# Shaping a nanobody interface against a DUF2505 protein

The target is a DUF2505 domain-containing protein from Myxococcota, and the sequence used here may be a single domain of it. The site spans a helix, neighboring strands and the loops around them.

Target sequence: MLEFTLRHTIDCNPARFWELFLDADWTQALFDDGLNFRCEVGPVEEVAGGVRRREMRVVPKVDLPGPVAKLFGDKLGYTERARLDTAKEVWSYELTLNMLADKIRLGGEMTLEPRGDERVTRVSKMWVEAKIFGIGGLVEKAAEKNMRDGWDKSAVWMNRWLAEHPAS

The binder is a 114-residue nanobody (VHH), numbered sequentially along the chain rather than by an antibody scheme.

Starting design: QVQLVETGGGLVQPGGSLRLSCTASGFTFSNYGNTWYRQAPGKQRELVAVIGLLTGEINYTDSVRGRFTISRDNTKNMVYLQMNSLKPEDTAVYYCNVGNSDSWGQGTQVTVSS

Structure prediction before any mutation:
Amino acid sequence: MLEFTLRHTIDCNPARFWELFLDADWTQALFDDGLNFRCEVGPVEEVAGGVRRREMRVVPKVDLPGPVAKLFGDKLGYTERARLDTAKEVWSYELTLNMLADKIRLGGEMTLEPRGDERVTRVSKMWVEAKIFGIGGLVEKAAEKNMRDGWDKSAVWMNRWLAEHPAS
Amino acid sequence: QVQLVETGGGLVQPGGSLRLSCTASGFTFSNYGNTWYRQAPGKQRELVAVIGLLTGEINYTDSVRGRFTISRDNTKNMVYLQMNSLKPEDTAVYYCNVGNSDSWGQGTQVTVSS
Repeated sequence: MLEFTLRHTIDCNPARFWELFLDADWTQALFDDGLNFRCEVGPVEEVAGGVRRREMRVVPKVDLPGPVAKLFGDKLGYTERARLDTAKEVWSYELTLNMLADKIRLGGEMTLEPRGDERVTRVSKMWVEAKIFGIGGLVEKAAEKNMRDGWDKSAVWMNRWLAEHPAS
Repeated sequence: QVQLVETGGGLVQPGGSLRLSCTASGFTFSNYGNTWYRQAPGKQRELVAVIGLLTGEINYTDSVRGRFTISRDNTKNMVYLQMNSLKPEDTAVYYCNVGNSDSWGQGTQVTVSS
């Protein structure tokens, strides 16, 4: 299992972040324009006691080393199943790949550390486990690289979007 | 950074009451989830009460439910913890916080002693 943490400064307070992050159109724009991924954003559903759930289907653009690329071909996709615990302010998710789902598991948690009323540090704790004989570590490293790239791009897009849409 | 100031602690007999107050510099409490934590000697800091960010849902740890009340006054930009029917087990340093901030004030000592 490979675990890693990313930190990004996002130019909004936590209330605004979650309002935008749970908005389906905003999420669609992030994936379309920020990541250049195809996605279908499911509805946000309230489940008992201040928990929100969302499901998404995603066809990412990935950069994989040759042995890993041969494993997946060019049809890699995933379903993201996520929840927000509004009391703890923790977003947690797991990605189910469209192939090798019994051998590759990945997901994470995201929290926001406030920096006054204008910014947050987005803390993304992620994990990947690949139980593939011989190349599991190479798969895990490839997943880490692609997840870092995606989260980095998302921060750039979010801050550009926020600069173009000041709250008031 | 975040500057959180807790007040209202003290020494009280079992069954007594205290009202804790939280003020903040540079934060508007309604932009965040609001929390009270406590830390007894030799124990980890534990969540006591929360006002959830999106829904404003209020939750308590089981040991204080029915005895403690968290509230927020948006006009004064203050968060409170009303503590009734206090027990010796409630003895701790109490801290307020906003969201998942890792910045902590000095806290306010609550001591419940016969």

All structures and binding changes here are computed from modelled interfaces, not measured. Each round is built on the current lead, the best design so far, and compared with it.

## CDR2 and the T86 loop

Round 1 changes G to R at position 52, and predicted affinity stays about the same. The binder's G52 only grazes target T86 and A87. Arginine reaches target G50 and T86, but binder L54 loses its own contact with T86, so the gain and loss may cancel. Glycine stays.

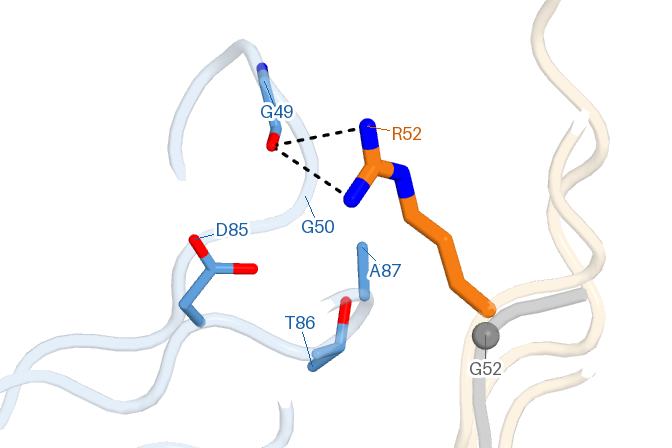
G to R at position 52 near target G50, T86 and A87, with the old side chain gray, the new one orange and target residues blue. Only one of the repeated predictions is pictured each time, with dashes for its possible hydrogen bonds; only those that persist from model to model count as bonds in the text.

In round 2, G to N at position 52 gives a far better predicted binder. Asparagine rests against target T86 and hydrogen-bonds to it. A short amide can both donate and accept hydrogen bonds, which plausibly suits a nearby threonine. This design becomes the current lead.

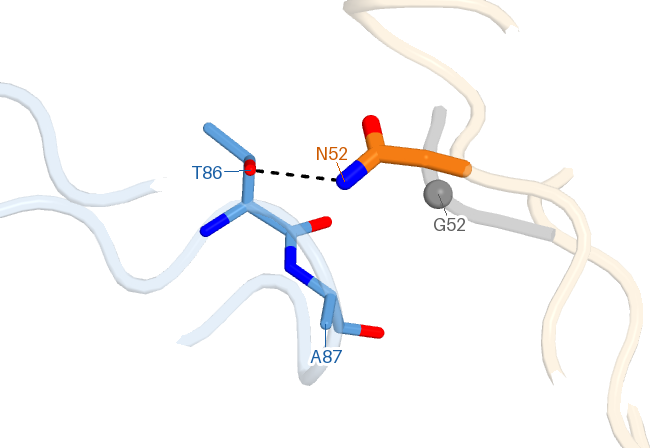
G to N at position 52, beside target T86 and A87.

## CDR1 and the G116 loop

Changing F to S at position 27 in round 3 leaves expected affinity essentially level. The phenylalanine only skims target G116 and D117 in this lead, so there seems to be little contact to lose. Serine brushes D117, and binder Y32 picks up a hydrogen bond to that aspartate. F27 is kept.

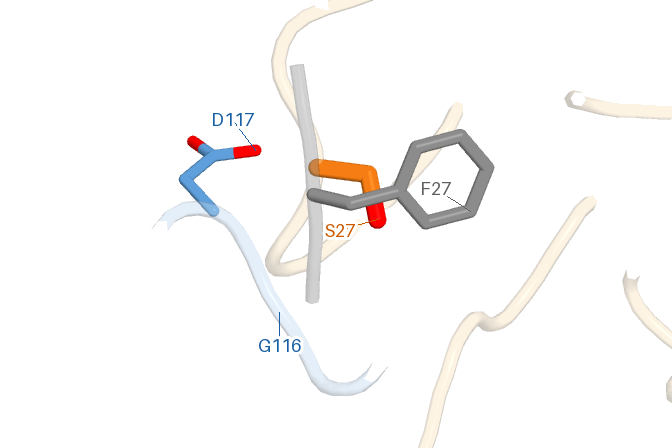
F to S at position 27, with target G116 and D117.

## The helix face and its surroundings

Round 4 pairs L to Y at position 54 with N to L at position 100, and the result is a far poorer predicted binder. In the lead, binder L54 lies against target W18, R52 and T86, while binder N100 hydrogen-bonds to the backbone of target K88 and touches T111. The variant cannot be placed reliably on the target. Tyrosine may be too bulky, and leucine's side chain cannot hydrogen-bond, but either change could be responsible. Both are dropped.

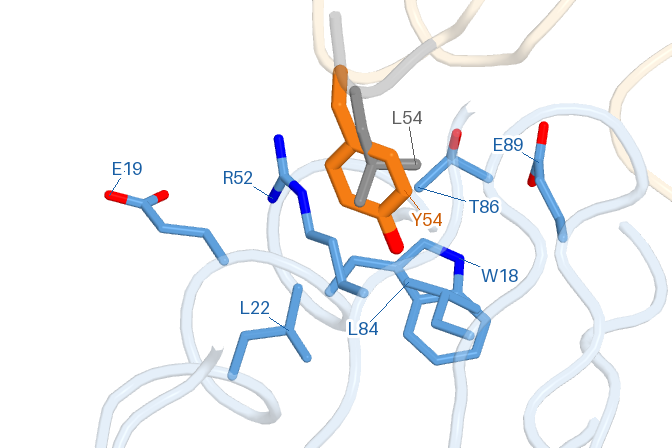
L to Y at position 54, laid onto the earlier design's pose near target W18, R52, L84 and T86.

Round 5 combines F to Y at position 27 with L to R at position 53, which is expected to reduce affinity sharply. No dependable binding arrangement emerges, and the lead stands. Binder F27 has little contact here, whereas L53 nestles against target P14, A15 and E89. Arginine might seem a match for that glutamate, but it also brings charge beside the nonpolar proline and alanine. The pair does not reveal which change matters.

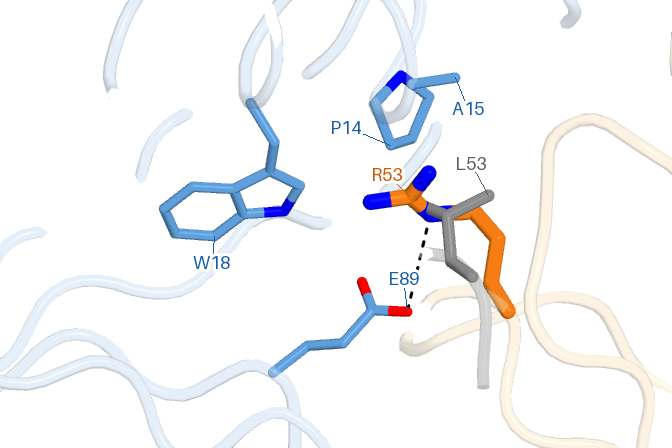
L to R at position 53, with target P14, A15, W18 and E89.

Round 6 changes only L to S at position 53, and this too is a much poorer predicted binder. The model finds no convincing placement. Serine is small and polar, so it probably cannot cover target P14 and A15 as leucine does. That points to a need for nonpolar bulk, and L53 stays.

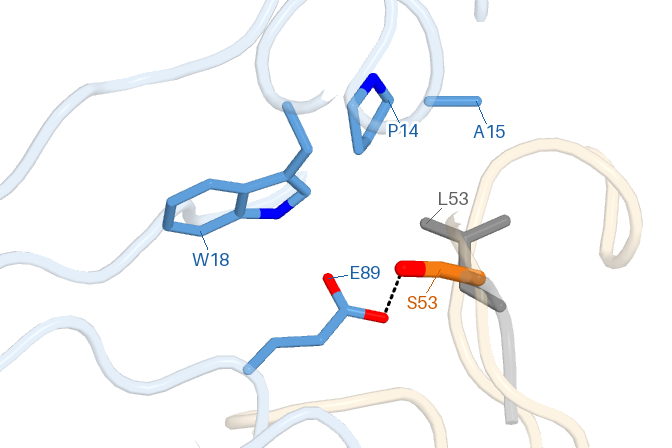
L to S at position 53, facing target P14, A15, W18 and E89.

In round 7, N to S at position 31 and L to I at position 54 together make a better predicted binder. Position 31 gives up a hydrogen bond to target D117, and the serine only lightly touches N13, P14, A15 and D117. Isoleucine keeps leucine's contacts with target W18 and T86 but meets L84 instead of R52, while binder T55 settles against T86. The more hydrophobic partner could explain the gain, though neither change is tested alone. Both enter the current lead.

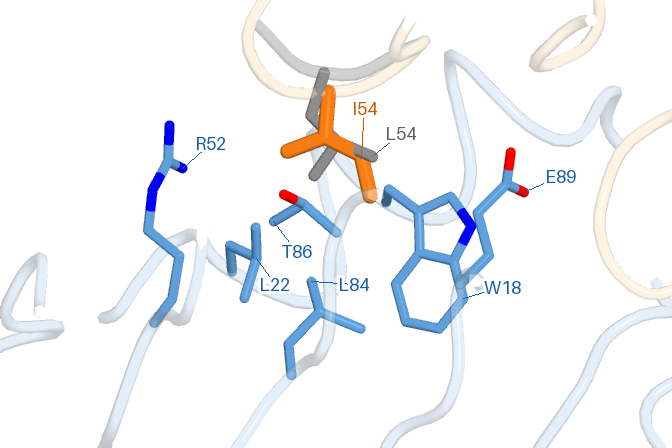
L to I at position 54, among target W18, L22, R52, L84 and T86.

## The G116 and T86 loops

F to Q at position 27, in round 8, is expected to reduce affinity greatly. In this lead the phenylalanine lies against target G116, and with glutamine the model cannot settle on a complex. The ring may help shape CDR1, but serine was tolerated in an earlier lead, so the contacts do not explain a drop this large. F27 remains.

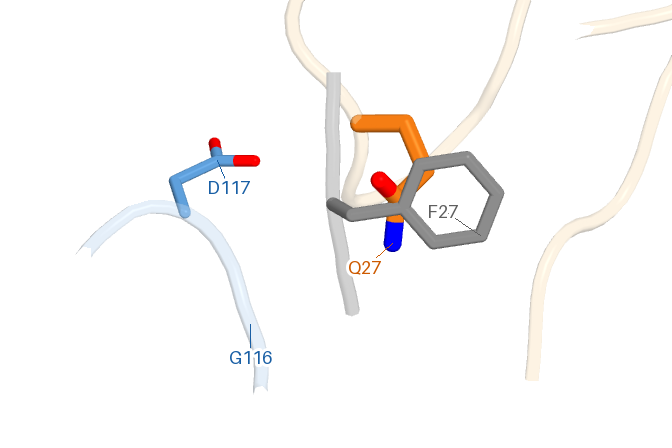
F to Q at position 27, next to target G116 and D117.

Round 9 reverts N to G at position 52, producing a far poorer predicted binder. The hydrogen bond and close packing with target T86 give way to a glancing touch. This mirrors round 2 and suggests that the interaction still matters after the changes at 31 and 54. The lead keeps N52.

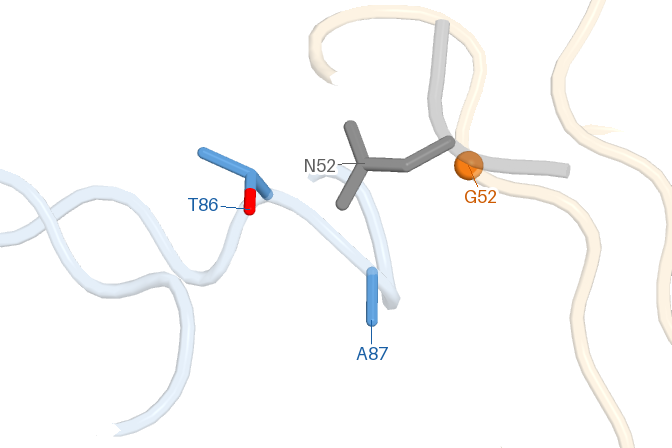
N to G at position 52, with target T86 and A87.

## CDR3 along K88 and E89

Round 10 changes G to P at position 99, which is expected to enhance affinity substantially. Glycine hardly meets target K88 and E89, while the proline ring sits against E89. Binder N100 gains a hydrogen bond to the E89 backbone, and binder S31 now hydrogen-bonds to target N13 and, backbone to backbone, to A15. In exchange, binder V2 leaves target P114 and binder G33 loses its backbone hydrogen bond to E89.

Proline restricts a backbone that glycine leaves flexible, so it may hold CDR3 in a shape that fits this surface. The variant becomes the current lead.

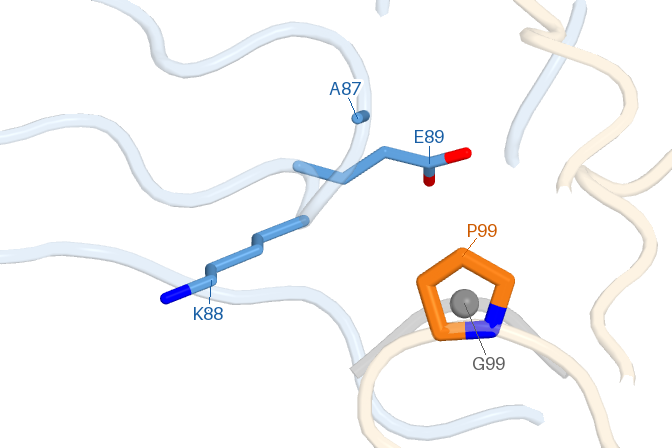
G to P at position 99, alongside target A87, K88 and E89.

With N to Q at position 100 in round 11, predicted affinity holds roughly steady. The longer amide keeps the hydrogen bond to the target's K88 backbone and the contact with T111, but loses the bond to E89. Binder D102 is also no longer close to the like-charged target E113, which might offset that loss. N100 is retained.

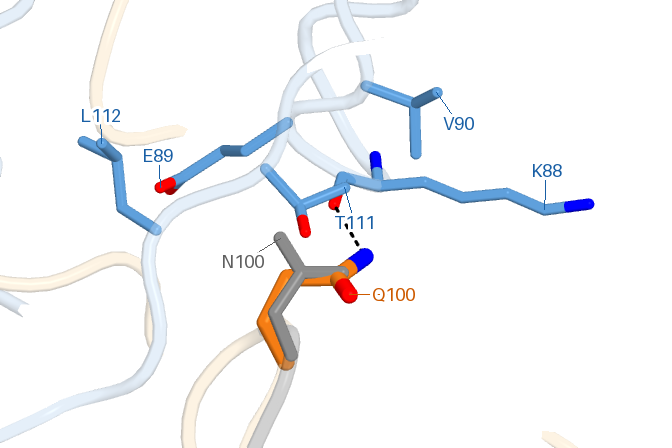
N to Q at position 100, near target K88, E89, V90 and T111.

## CDR2 between W18 and A87

Round 12 tries I to V at position 54, and the variant is a comparable predicted binder. Valine touches the same target residues, W18, L84 and T86. Both side chains are nonpolar and branch near the backbone, so isoleucine's extra carbon appears dispensable. The lead keeps I54.

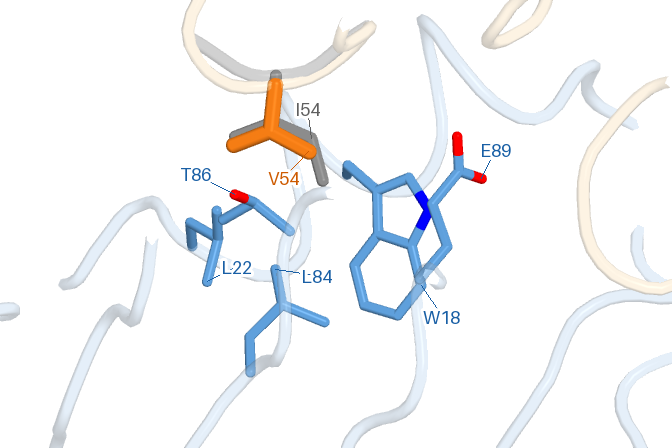
I to V at position 54, with target W18, L22, L84 and T86.

N to L at position 52 makes round 13 a poorer predicted binder. Leucine is close to asparagine in size but lacks its amide. It loses the hydrogen bond and packing with target T86 and leans on A87 instead, while binder V2 regains target P114. Alongside the glycine and arginine results, this suggests that a well-placed polar group matters more than filling space. N52 stays.

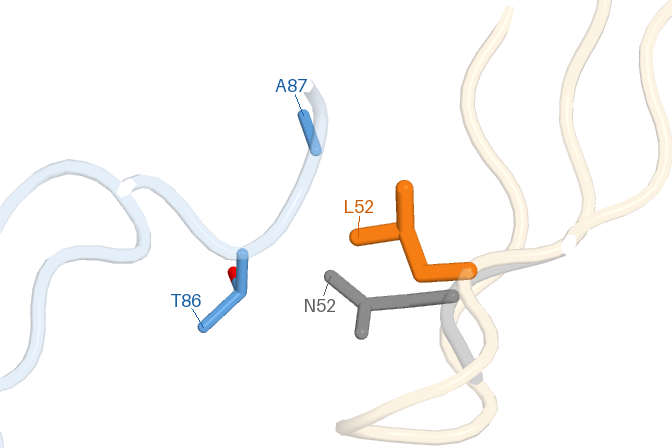
N to L at position 52, beside target T86 and A87.

## CDR1 between N13 and D117

Round 14 brings S to E at position 31 and Y to M at position 32, a combination expected to reduce affinity severely. No trustworthy complex is predicted. In the lead, binder S31 bonds to target N13 and A15, while Y32 lies against target P14 and P114 and hydrogen-bonds to the G116 backbone. Methionine lacks tyrosine's ring and hydroxyl, and glutamate adds bulk and negative charge near target D117. Either could be the cause, and neither is kept.

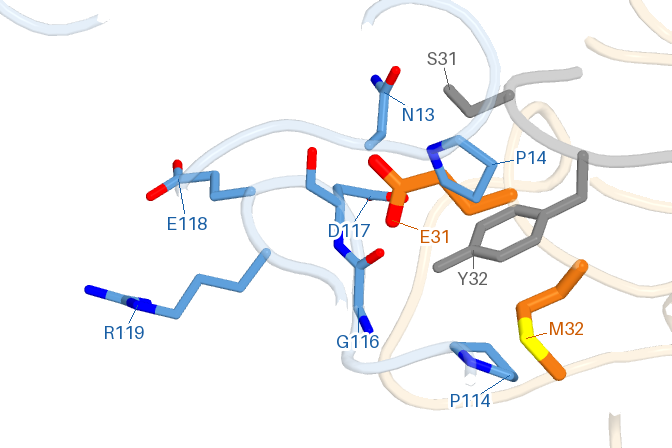
S to E at position 31 and Y to M at position 32, laid onto the earlier design's pose near target N13, P14, P114, G116 and D117.

In round 15, G to I at position 26 makes no real difference to expected affinity. Glycine is barely in reach of target G116 and D117, and isoleucine does pack against G116. A loop glycine offers little surface to bury, which may be why the contact adds so little. The lead is unchanged.

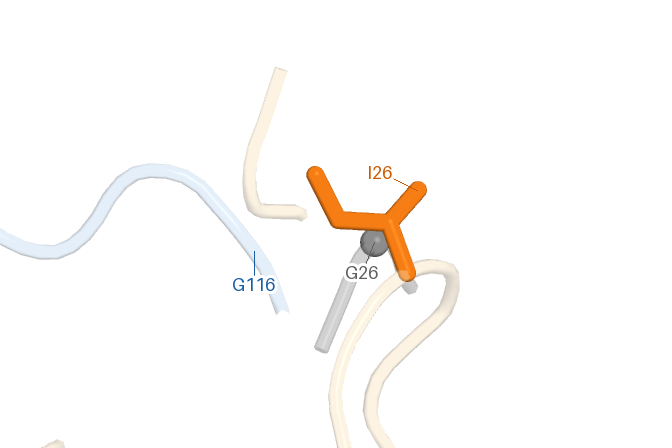
G to I at position 26, next to target G116.

## Contacts around T86, P114 and D117

Round 16 joins T to Q at position 55 with S to L at position 101, yielding a poorer predicted binder. Glutamine gives up threonine's packing on target T86 and only grazes target R52. Leucine touches target P114 as serine did, but binder V98 loses its contact there.

Elsewhere, binder E57 forms a salt bridge with target R52, binder G33 regains its backbone bond to E89, binder V50 meets A87, and binder D102 no longer sits near E113. The lost packing may outweigh all this, though the two changes cannot be separated. Both are discarded.

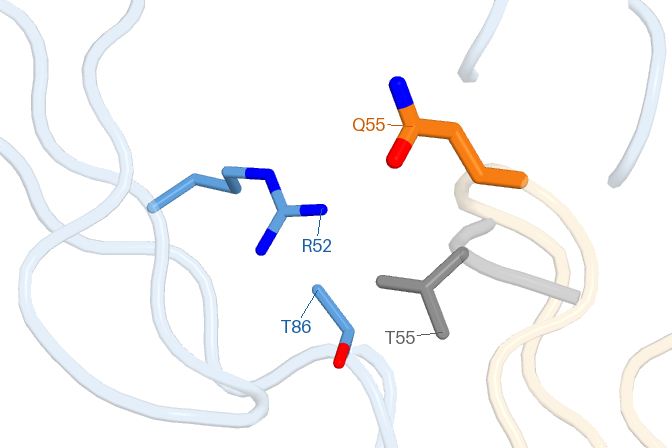
T to Q at position 55, with target R52 and T86.

For round 17, T to R at position 28 leaves predicted affinity much as it was. The binder's backbone hydrogen bond to target D117 survives, while threonine's side-chain bond is replaced by packing. Despite the opposite charges, no salt bridge appears. The backbone may supply what matters here, and T28 is kept.

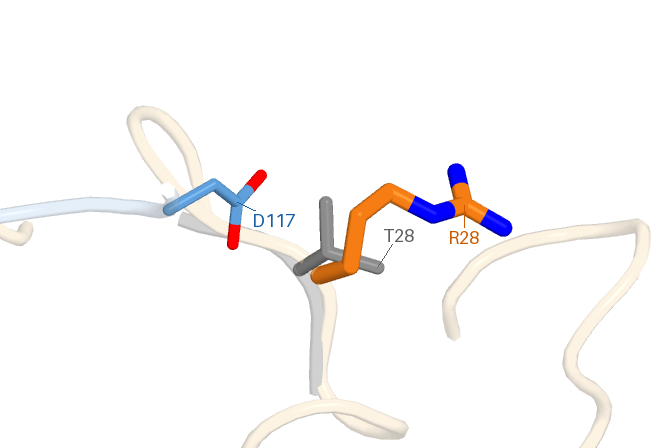
T to R at position 28, beside target D117.

## CDR3 against K88 and T111

Round 18 changes P to L at position 99 and N to R at position 100, and is expected to reduce affinity. Leucine touches target K88 as well as E89. Arginine keeps the K88 backbone bond and T111 contact but loses the bond to E89. Binder S101 slips off target P114, and binder D102 is no longer near E113.

Glutamine lost the same E89 bond without a penalty, so the loss of proline's rigidity or a positive charge beside target K88 seems a likelier explanation. The pair cannot distinguish these, and the lead stands.

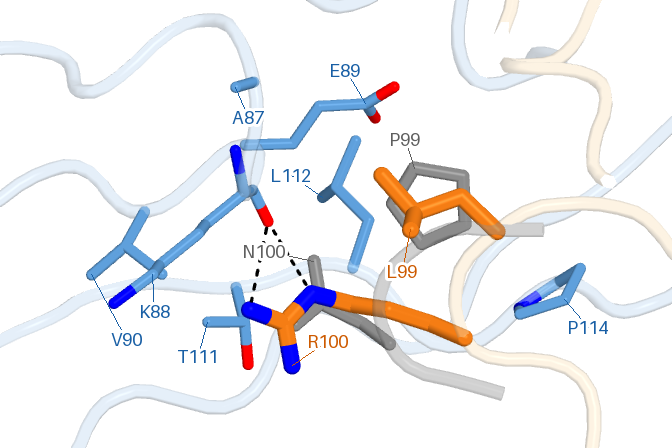
P to L at position 99 and N to R at position 100, near target K88, E89, T111 and P114.

## What this target wants

The best design overall comes from round 10. It carries N to S at position 31, G to N at 52, L to I at 54 and G to P at 99. It is a far better predicted binder than the start, and its interface is modelled with confidence.

Final design: QVQLVETGGGLVQPGGSLRLSCTASGFTFSSYGNTWYRQAPGKQRELVAVINLITGEINYTDSVRGRFTISRDNTKNMVYLQMNSLKPEDTAVYYCNVPNSDSWGQGTQVTVSS

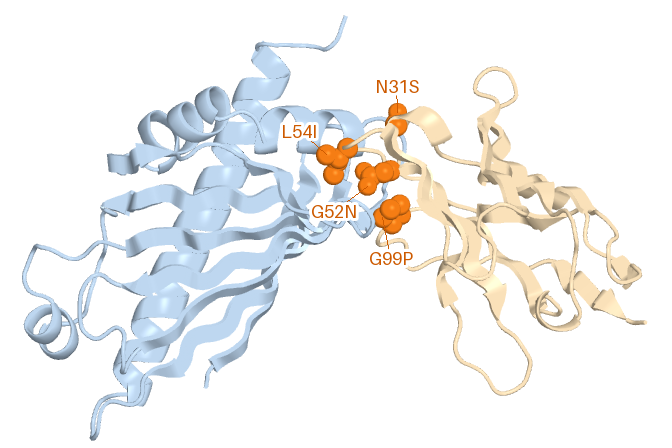
The whole final complex, with the target pale blue, the binder pale orange and the side chains that differ from the start as orange spheres.

In CDR2, the predictions favor a short hydrogen-bonding side chain, asparagine, at binder position 52 against target T86. Position 53 appears to need nonpolar bulk, with leucine covering target P14 and A15. At 54, isoleucine or valine suits target W18 and L84.

In CDR3, they favor proline at 99 against target E89, followed by an amide, asparagine or glutamine, that can reach the target's backbone at K88. In CDR1, they support keeping S31 and Y32 at the start of the target helix, although the evidence comes from paired changes. Binder positions 26 and 28 tolerate the larger side chains tried, with no predicted gain.

The single changes to avoid, by these predictions, are glycine or leucine at 52, serine at 53 and glutamine at 27. Tyrosine at 54, arginine at 53 or 100 and glutamate at 31 also deserve caution, though each appears only alongside another change. Overall, the model favors compact, well-matched side chains over simply adding bulk or charge.